# Reading a nanobody's interface with a glycosyl hydrolase

The starting design is a nanobody modelled with all three CDR loops against a Streptomyces glycosyl hydrolase. Every structure and binding verdict here comes from computation, not experiment.

Target sequence: MVAAAKAAAAAGTNYIGNDSLLGLGVMHIQDGVYTQGSYDAVLPADSYTNGVFGWANAAGWYLGPGYCSAQLRSDDGGVTWHPQNPNLGPGQHFIGSTTDYVVAMYRC

Starting nanobody, numbered sequentially rather than by an antibody scheme: QVQLVESGGGLVQAGGSLKVSCAASGRTSSILRMAWFRQAPGKEREFVSGISYFGRTYYADSVKGRFTISRDNTKNTVSLQMDSLKPEDTAVYYCAARPFLTPKYRDPEEYDYWGQGTQVTVSS

Here is the predicted structure of the unmutated complex.
């Protein structure tokens, strides 16, 4: 299962990695459809959506009340990571279908 | 390509303190995890402590409460403050780094980049 954590994104795909101690709500997008107002799965700590769930595309992540995130973005499959400001609060947070993220959720 | 260089090793008496540091250079924007491992003569390399980009920390049970890892993403450094040192802590301490998350953060095979090591010797 570790091999998925090292995979560069295939063309037309992305992933979200969870760099927090808590499970991170994540949204799947499949055939242009995603869940409104919630999340589709809980991504375990230290894992990626394309590894644990086999998702080709993640639509974003979900933060419940009282939770915030810090995040890194990569446009090159994890070769280069860029901190994204500002930190985000509760709600759904959407990303591009070929953009990779690493998200650290925390109580705020 | 990332290069890691450790510093700060030395000789210290039991009960003392020492800080080792690791400077990363090259393509450091690719590093998500950094860790310290150590290796005593005749033993396998073992995990000591790790830290994520956002400051999430991990410790081996044998050092928890005595060692503190920290990271400065601006200076691309990771440090390990070692307090209450014991003769059993004597080892070469290695800095390691990797570009991806892993639940197997204690496994040296999961790390792509390694420093040369710095000797820490704790005398009785």
């Amino acid at each position: 299962m570790v091999a998925a954590a090292k995979a560069a994104a295939a063309a037309g795909t992305n992933y979200i990695g969870n760099d927090s101690l808590l499970g991170l709500g994540v949204m799947h997008i499949q055939d242009g459809v995603y869940t409104q107002g919630s999340y589709d799965a809980v991504l375990p700590a230290d894992s990626y959506t394309n590894g644990v769930f086999g998702w080709a595309n993640a639509a974003g992540w979900y933060l419940g009340p009282g939770y915030c995130s810090a995040q890194l973005r990569s446009d090159d499959g994890g070769v280069t990571w860029h901190p994204q400001n500002p930190n985000l609060g509760p709600g759904q947070h959407f990303i591009g279908s070929t953009t990779d993220y690493v998200v650290a959720m925390y109580r705020c | 390509q990332v290069q890691l260089v450790e510093s700060g090793g030395g000789l210290v008496q039991a009960g003392g303190s020492l800080k080792v540091s690791c400077a990363a250079s090259g393509r450091t924007s690719s590093i998500l995890r950094m860790a310290w491992f150590r290796q005593a003569p005749g033993k396998e390399r073992e995990f000591v402590s790790g830290i994520s980009y956002f400051g999430r920390t991990y410790y081996a049970d044998s050092v928890k409460g005595r060692f503190t890892i920290s990271r400065d993403n601006t200076k691309n450094t990771v440090s390990l403050q070692m307090d209450s040192l014991k003769p059993e802590d004597t080892a070469v301490y290695y800095c390691a780094a990797r570009p991806f998350l892993t639940p197997k953060y204690r496994d040296p095979e999961e790390y792509d980049y390694w420093g040369q090591g710095t000797q820490v010797t704790v005398s009785s």

In CDR1, Ser29 and Leu32 meet target Trp81, and Arg33 forms salt bridges with target Asp19 and Asp46. In CDR2, Ser52 hydrogen-bonds to Asp19, while Tyr53 and Phe54 rest against target Leu72. In CDR3, Leu101 lies across target Gly17 to Asp19, Asp46 and Tyr48. This design begins as the current lead, and all edits are to the nanobody.

## 1. Positions 29, 33 and 102

Problem: What follows from leucine in place of Ser29, asparagine in place of Arg33 and valine in place of Thr102?

Solution: The variant scores far below the current lead and has no reliable pose. Ser29 had a backbone hydrogen bond to target Trp81, Arg33 paired with both target aspartates, and Thr102 only grazed Asp46. Losing the positive charge may matter, but no edit can be singled out.

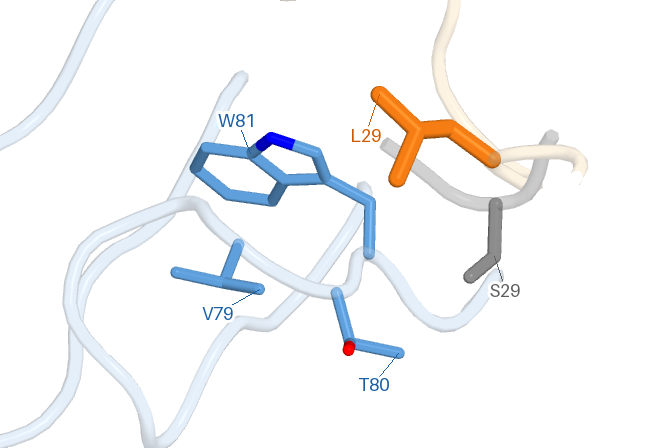
Leucine in place of Ser29, overlaid on the earlier pose near target Val79, Thr80 and Trp81, with the old side chain gray, the new orange and target residues blue. Throughout, dashed lines are the polar contacts of just the one model drawn; the text counts only contacts that most of the models share.

## 2. Position 52

Problem: How does aspartate in place of Ser52 fare in CDR2?

Solution: Predicted affinity falls sharply, and the model cannot place the nanobody with confidence. Serine hydrogen-bonded to target Asp19, which a second carboxylate probably repels.

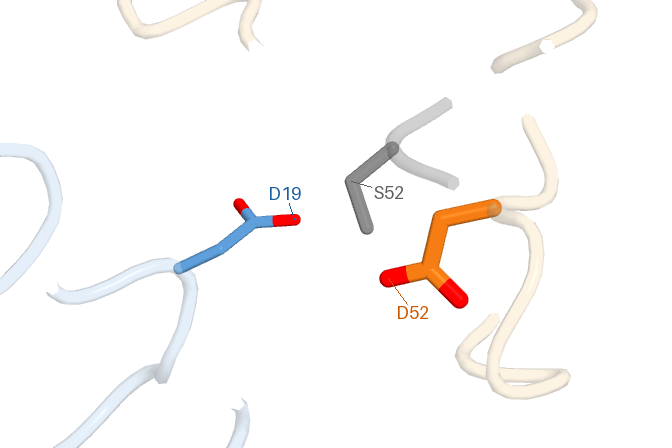
Aspartate in place of Ser52, beside target Asp19.

## 3. Position 102

Problem: Does serine in place of Thr102 matter in CDR3?

Solution: The variant scores above the current lead and replaces it. Both residues merely brush target Asp46, and Ser52 loses its hydrogen bond to target Asp19, so the contacts leave the gain unexplained.

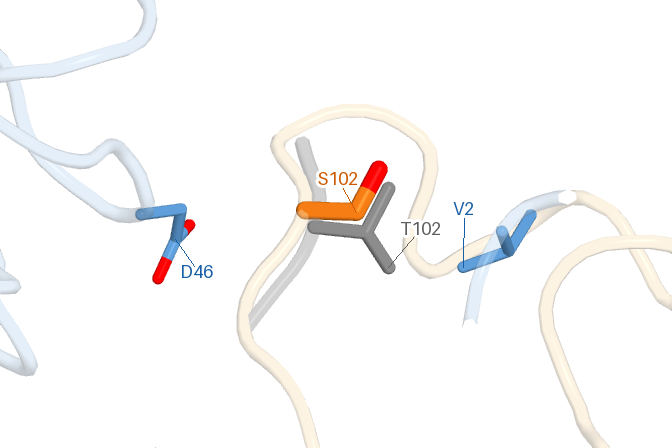
Serine in place of Thr102, with target Val2 and Asp46.

## 4. Positions 98, 100 and 103

Problem: What if CDR3 takes alanine in place of Arg98, arginine in place of Phe100 and arginine in place of Pro103?

Solution: Predicted affinity rises, and all three edits are kept. Position 98 makes no lasting contact before or after, and 100 still only skims target Tyr48. Arg103 keeps proline's packing on target Asp46 and adds a backbone hydrogen bond to it.

Elsewhere, Arg27 and Ser30 reach target Thr80 and Val79 respectively, and Ser52 regains Asp19, while Arg33 loses both salt bridges. The credit belongs to the set.

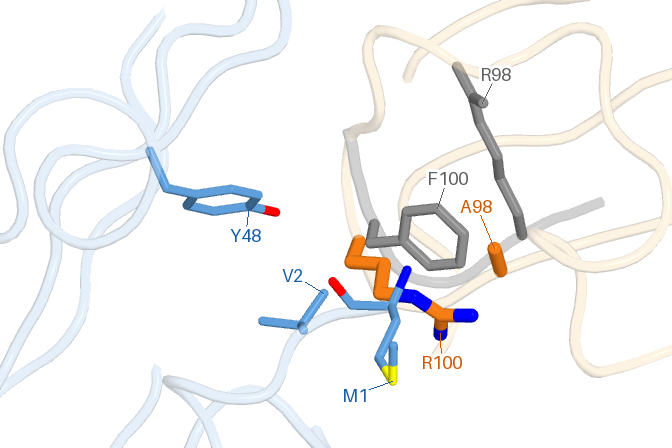
Arginine in place of Phe100 and alanine in place of Arg98, with target Met1, Val2 and Tyr48.

## 5. Position 101

Problem: What does tyrosine in place of Leu101 do in CDR3?

Solution: It scores below the current lead. Tyrosine keeps the backbone hydrogen bond to target Tyr48, gains one to Asp19 and reaches target Val102, but stops packing on Gly17, Asn18 and Tyr48. The new bond apparently cannot repay the lost fit.

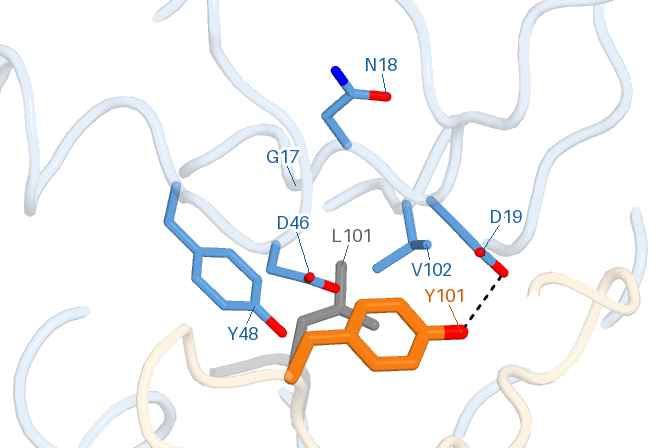
Tyrosine in place of Leu101, among target Gly17, Asn18, Asp19, Asp46, Tyr48 and Val102.

## 6. Position 52

Problem: How does arginine in place of Ser52 compare?

Solution: Predicted affinity rises, making this variant the current lead. Where serine offered a hydrogen bond to target Asp19, arginine packs against it and forms salt bridges with both Asp19 and Asp46. A long, positive side chain plausibly suits these acidic loops, consistent with aspartate's poor showing here. Nearby, Arg56 gains a hydrogen bond to the Asp19 backbone and Tyr58 settles against target Leu21.

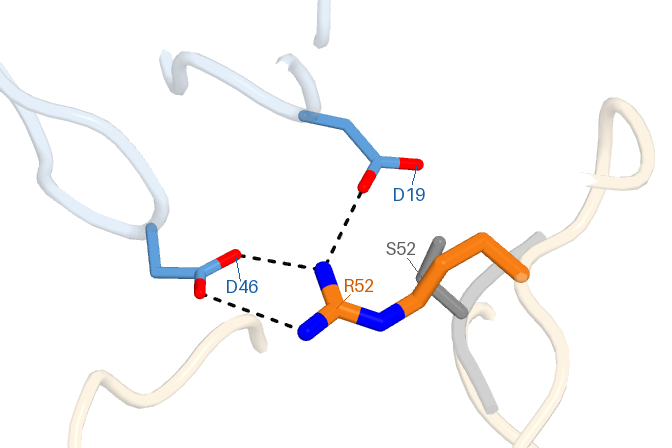
Arginine in place of Ser52, with target Asp19 and Asp46.

## 7. Positions 52, 100 and 107

Problem: What comes of serine in place of Arg52, phenylalanine in place of Arg100 and arginine in place of Asp107?

Solution: Predicted affinity falls. Position 52 trades its salt bridges for a hydrogen bond to target Asp19. Phe100 packs on target Ala3 and Tyr48, where arginine made little contact, and 107 has no stable partner either way. The lost salt bridges are a likely cost, though the edits are not separated.

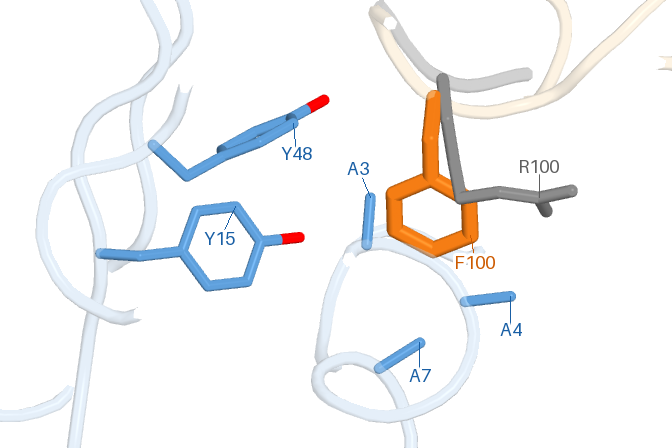
Phenylalanine in place of Arg100, with target Ala3, Ala4, Ala7, Tyr15 and Tyr48.

## 8. Position 32

Problem: What is the effect of methionine in place of Leu32 in CDR1?

Solution: The variant scores far below the current lead. Methionine retains leucine's contact with target Trp81 and extends to target Leu72 and Val102. Meanwhile Ser29 leaves target Thr80 and Tyr58 leaves Leu21, suggesting that the longer chain nudges neighbouring contacts out of place.

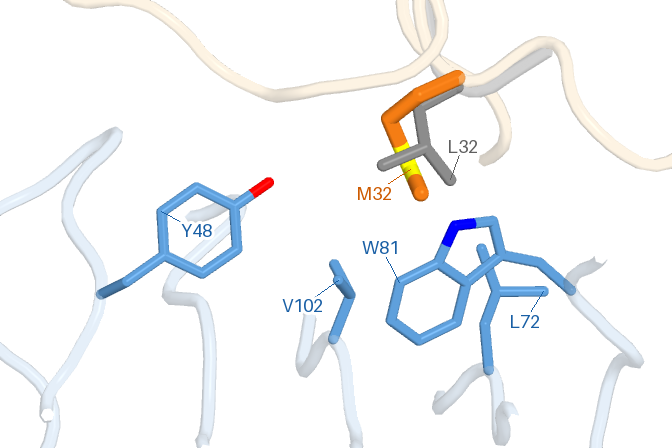
Methionine in place of Leu32, among target Tyr48, Leu72, Trp81 and Val102.

## 9. Position 32

Problem: And isoleucine in place of Leu32?

Solution: Predicted affinity holds about level, and the current lead stays. Isoleucine packs on target Trp81 as leucine does, so a differently branched chain of equal size seems acceptable.

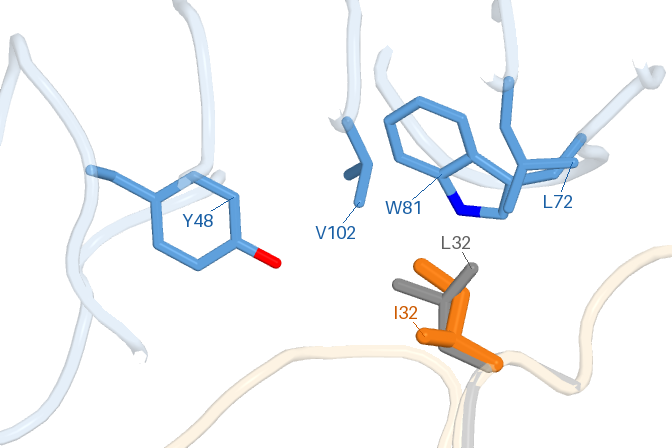
Isoleucine in place of Leu32, among target Tyr48, Leu72, Trp81 and Val102.

## 10. Position 32

Problem: What about valine in place of Leu32?

Solution: It scores about the same as the current lead, which is retained. Although shorter, valine still reaches target Trp81, while Phe54 exchanges target Ala104 for Pro83. A compact hydrophobic group appears sufficient at 32.

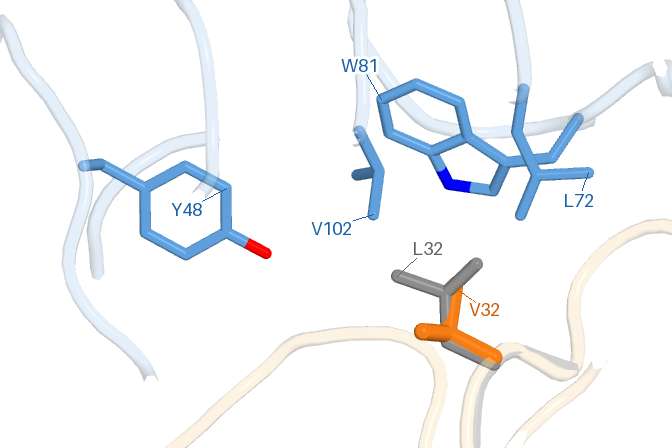
Valine in place of Leu32, among target Tyr48, Leu72, Trp81 and Val102.

## 11. Positions 53, 102 and 103

Problem: How does a variant fare with proline in place of Tyr53, histidine in place of Ser102 and methionine in place of Arg103?

Solution: Predicted affinity falls steeply. Pro53 keeps tyrosine's contact with target Leu72 but loses Pro83. His102 gives up serine's faint touch on target Asp46, while Met103 packs there as arginine did. Proline removes an aromatic surface and may distort CDR2, but any of the edits could contribute.

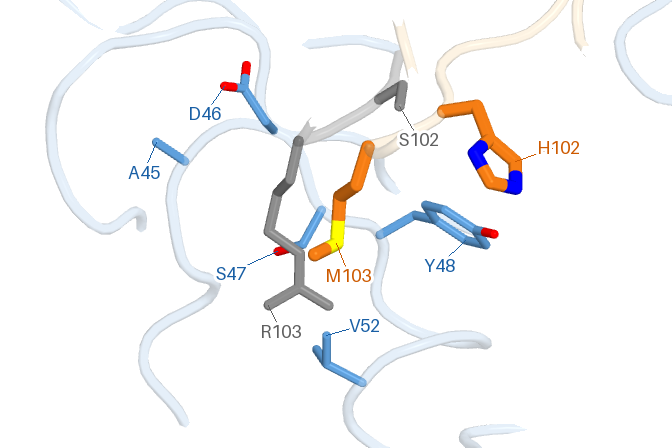
Methionine in place of Arg103 and histidine in place of Ser102, near target Ala45 through Tyr48 and target Val52.

## 12. Position 30

Problem: What happens with tryptophan in place of Ser30 in CDR1?

Solution: This variant lands far below the current lead. Serine lightly touched target Val79, Thr80 and Trp81. Tryptophan packs on Val79, but Ser29 loses Thr80 and Tyr58 loses target Leu21. The large ring may disturb how the loops sit.

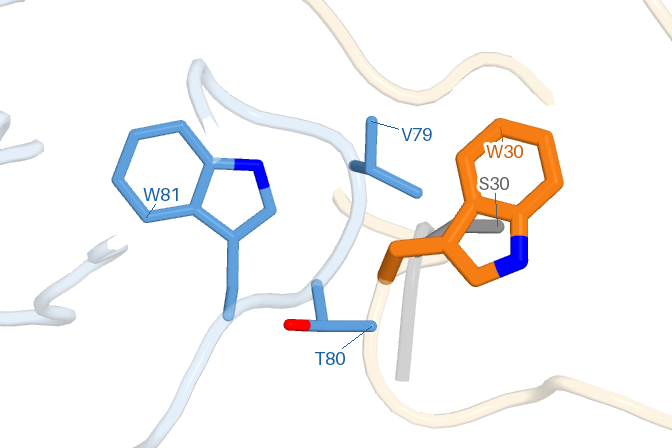
Tryptophan in place of Ser30, beside target Val79, Thr80 and Trp81.

## 13. Position 32

Problem: How does phenylalanine in place of Leu32 compare?

Solution: There is a large fall in predicted affinity. The ring abandons target Trp81 for target Asp19, Leu72 and Val102, and Arg56 loses its hydrogen bond to the Asp19 backbone. As with methionine, reaching beyond leucine's footprint seems to unsettle the interface.

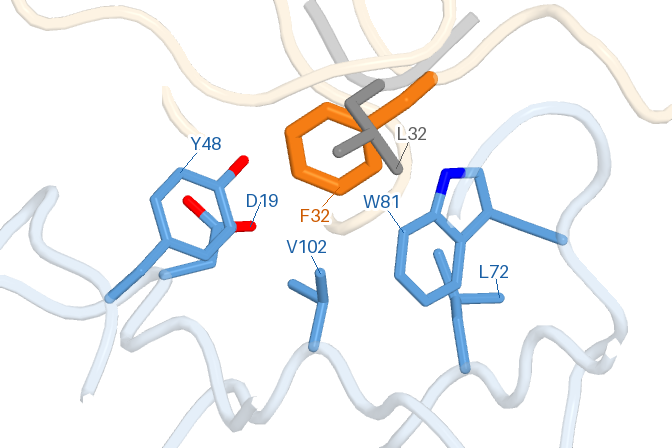
Phenylalanine in place of Leu32, among target Asp19, Tyr48, Leu72, Trp81 and Val102.

## 14. Positions 32, 52 and 101

Problem: What results from phenylalanine in place of Leu32, lysine in place of Arg52 and phenylalanine in place of Leu101?

Solution: Together they score far below the current lead. Phe32 again leaves target Trp81. Lys52 preserves both salt bridges, and Phe101 keeps leucine's contacts while adding target Ser47 and Val102. Since Phe32 alone causes a large fall, the other edits cannot be judged here.

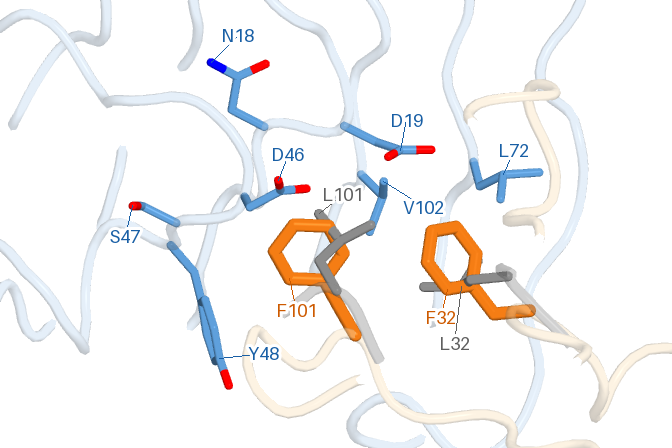
Phenylalanine in place of both Leu101 and Leu32, with target Asn18, Asp19, Asp46, Ser47, Tyr48, Leu72 and Val102.

## 15. Position 103

Problem: What does proline in place of Arg103 do by itself?

Solution: Predicted affinity is essentially unchanged, so the current lead stands. Both residues pack on target Asp46, which suggests that positive charge is dispensable here, at least with Arg52 present.

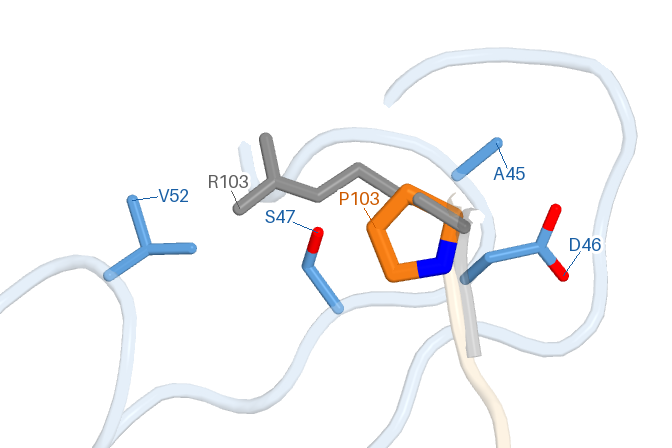
Proline in place of Arg103, with target Ala45, Asp46, Ser47 and Val52.

## 16. Position 29

Problem: What follows from tryptophan in place of Ser29?

Solution: The variant scores far below the current lead. Tryptophan still packs on target Thr80, but the backbone hydrogen bond to Trp81 disappears, and Arg27 loses target Val79 and Thr80. Bulk probably keeps the two backbones apart, which could also apply to the earlier leucine.

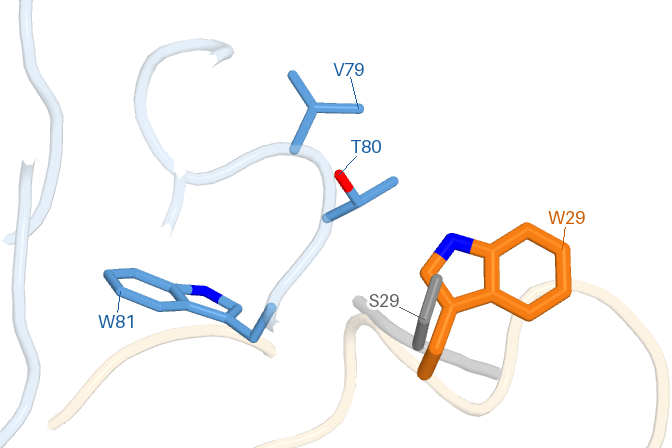
Tryptophan in place of Ser29, beside target Val79, Thr80 and Trp81.

## 17. Position 101

Problem: How does tyrosine in place of Leu101 fare with Arg52 present?

Solution: Predicted affinity falls a long way. Tyrosine again hydrogen-bonds to target Asp19 and keeps the backbone bond to Tyr48, but now loses packing on Asp46 as well as Gly17, Asn18 and Tyr48. Phenylalanine kept those contacts, so the hydroxyl may be what shifts the ring.

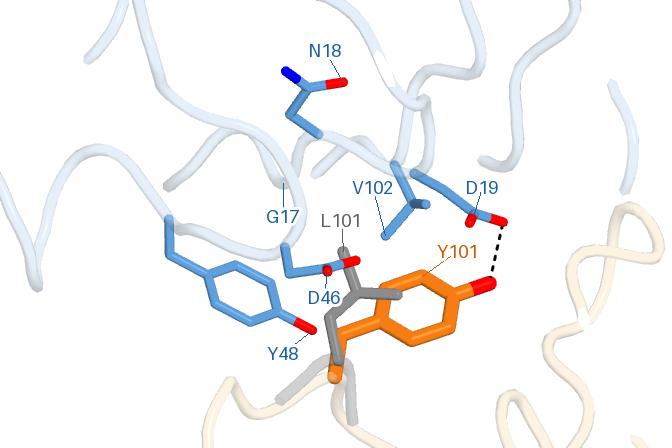
Tyrosine in place of Leu101, among target Gly17, Asn18, Asp19, Asp46, Tyr48 and Val102.

## The resulting design

Variant 6 is the overall best, scoring far above the start with a confidently predicted interface. It carries Arg52, Ala98, Arg100, Ser102 and Arg103.

Final sequence: QVQLVESGGGLVQAGGSLKVSCAASGRTSSILRMAWFRQAPGKEREFVSGIRYFGRTYYADSVKGRFTISRDNTKNTVSLQMDSLKPEDTAVYYCAAAPRLSRKYRDPEEYDYWGQGTQVTVSS

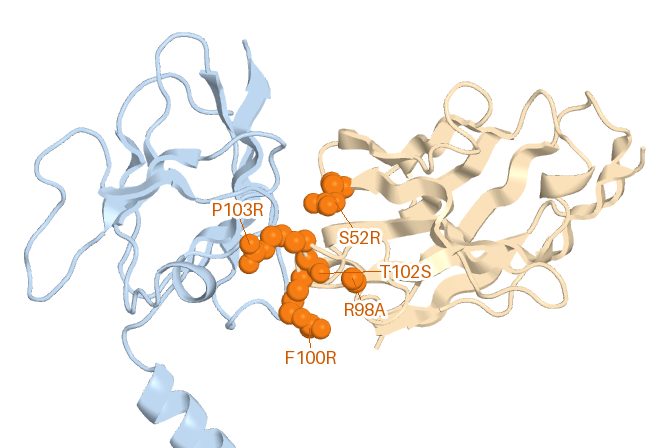
The whole final complex, with the target pale blue, the nanobody pale orange and side chains that differ from the start as orange spheres.

## What this target wants

The predictions favor positive charge facing target Asp19 and Asp46, supplied by arginine at nanobody position 52 and supported by Arg56. Beside that acidic pair, they favor leucine at 101, with its broad packing and backbone hydrogen bond to target Tyr48.

Along target Val79 to Trp81, where Arg27 also packs, the preference is for small serines at 29 and 30 and for leucine, isoleucine or valine at 32. The aromatic Tyr53 and Phe54 cover target Leu72 and its neighbours, though neither is varied alone. Position 103 accepts arginine or proline, and serine is favored over threonine at 102.

The predictions disfavor aspartate at 52, tryptophan at 29 or 30, methionine or phenylalanine at 32, and tyrosine at 101. On this surface, touching more of the target is no assurance of higher predicted affinity when established contacts slip.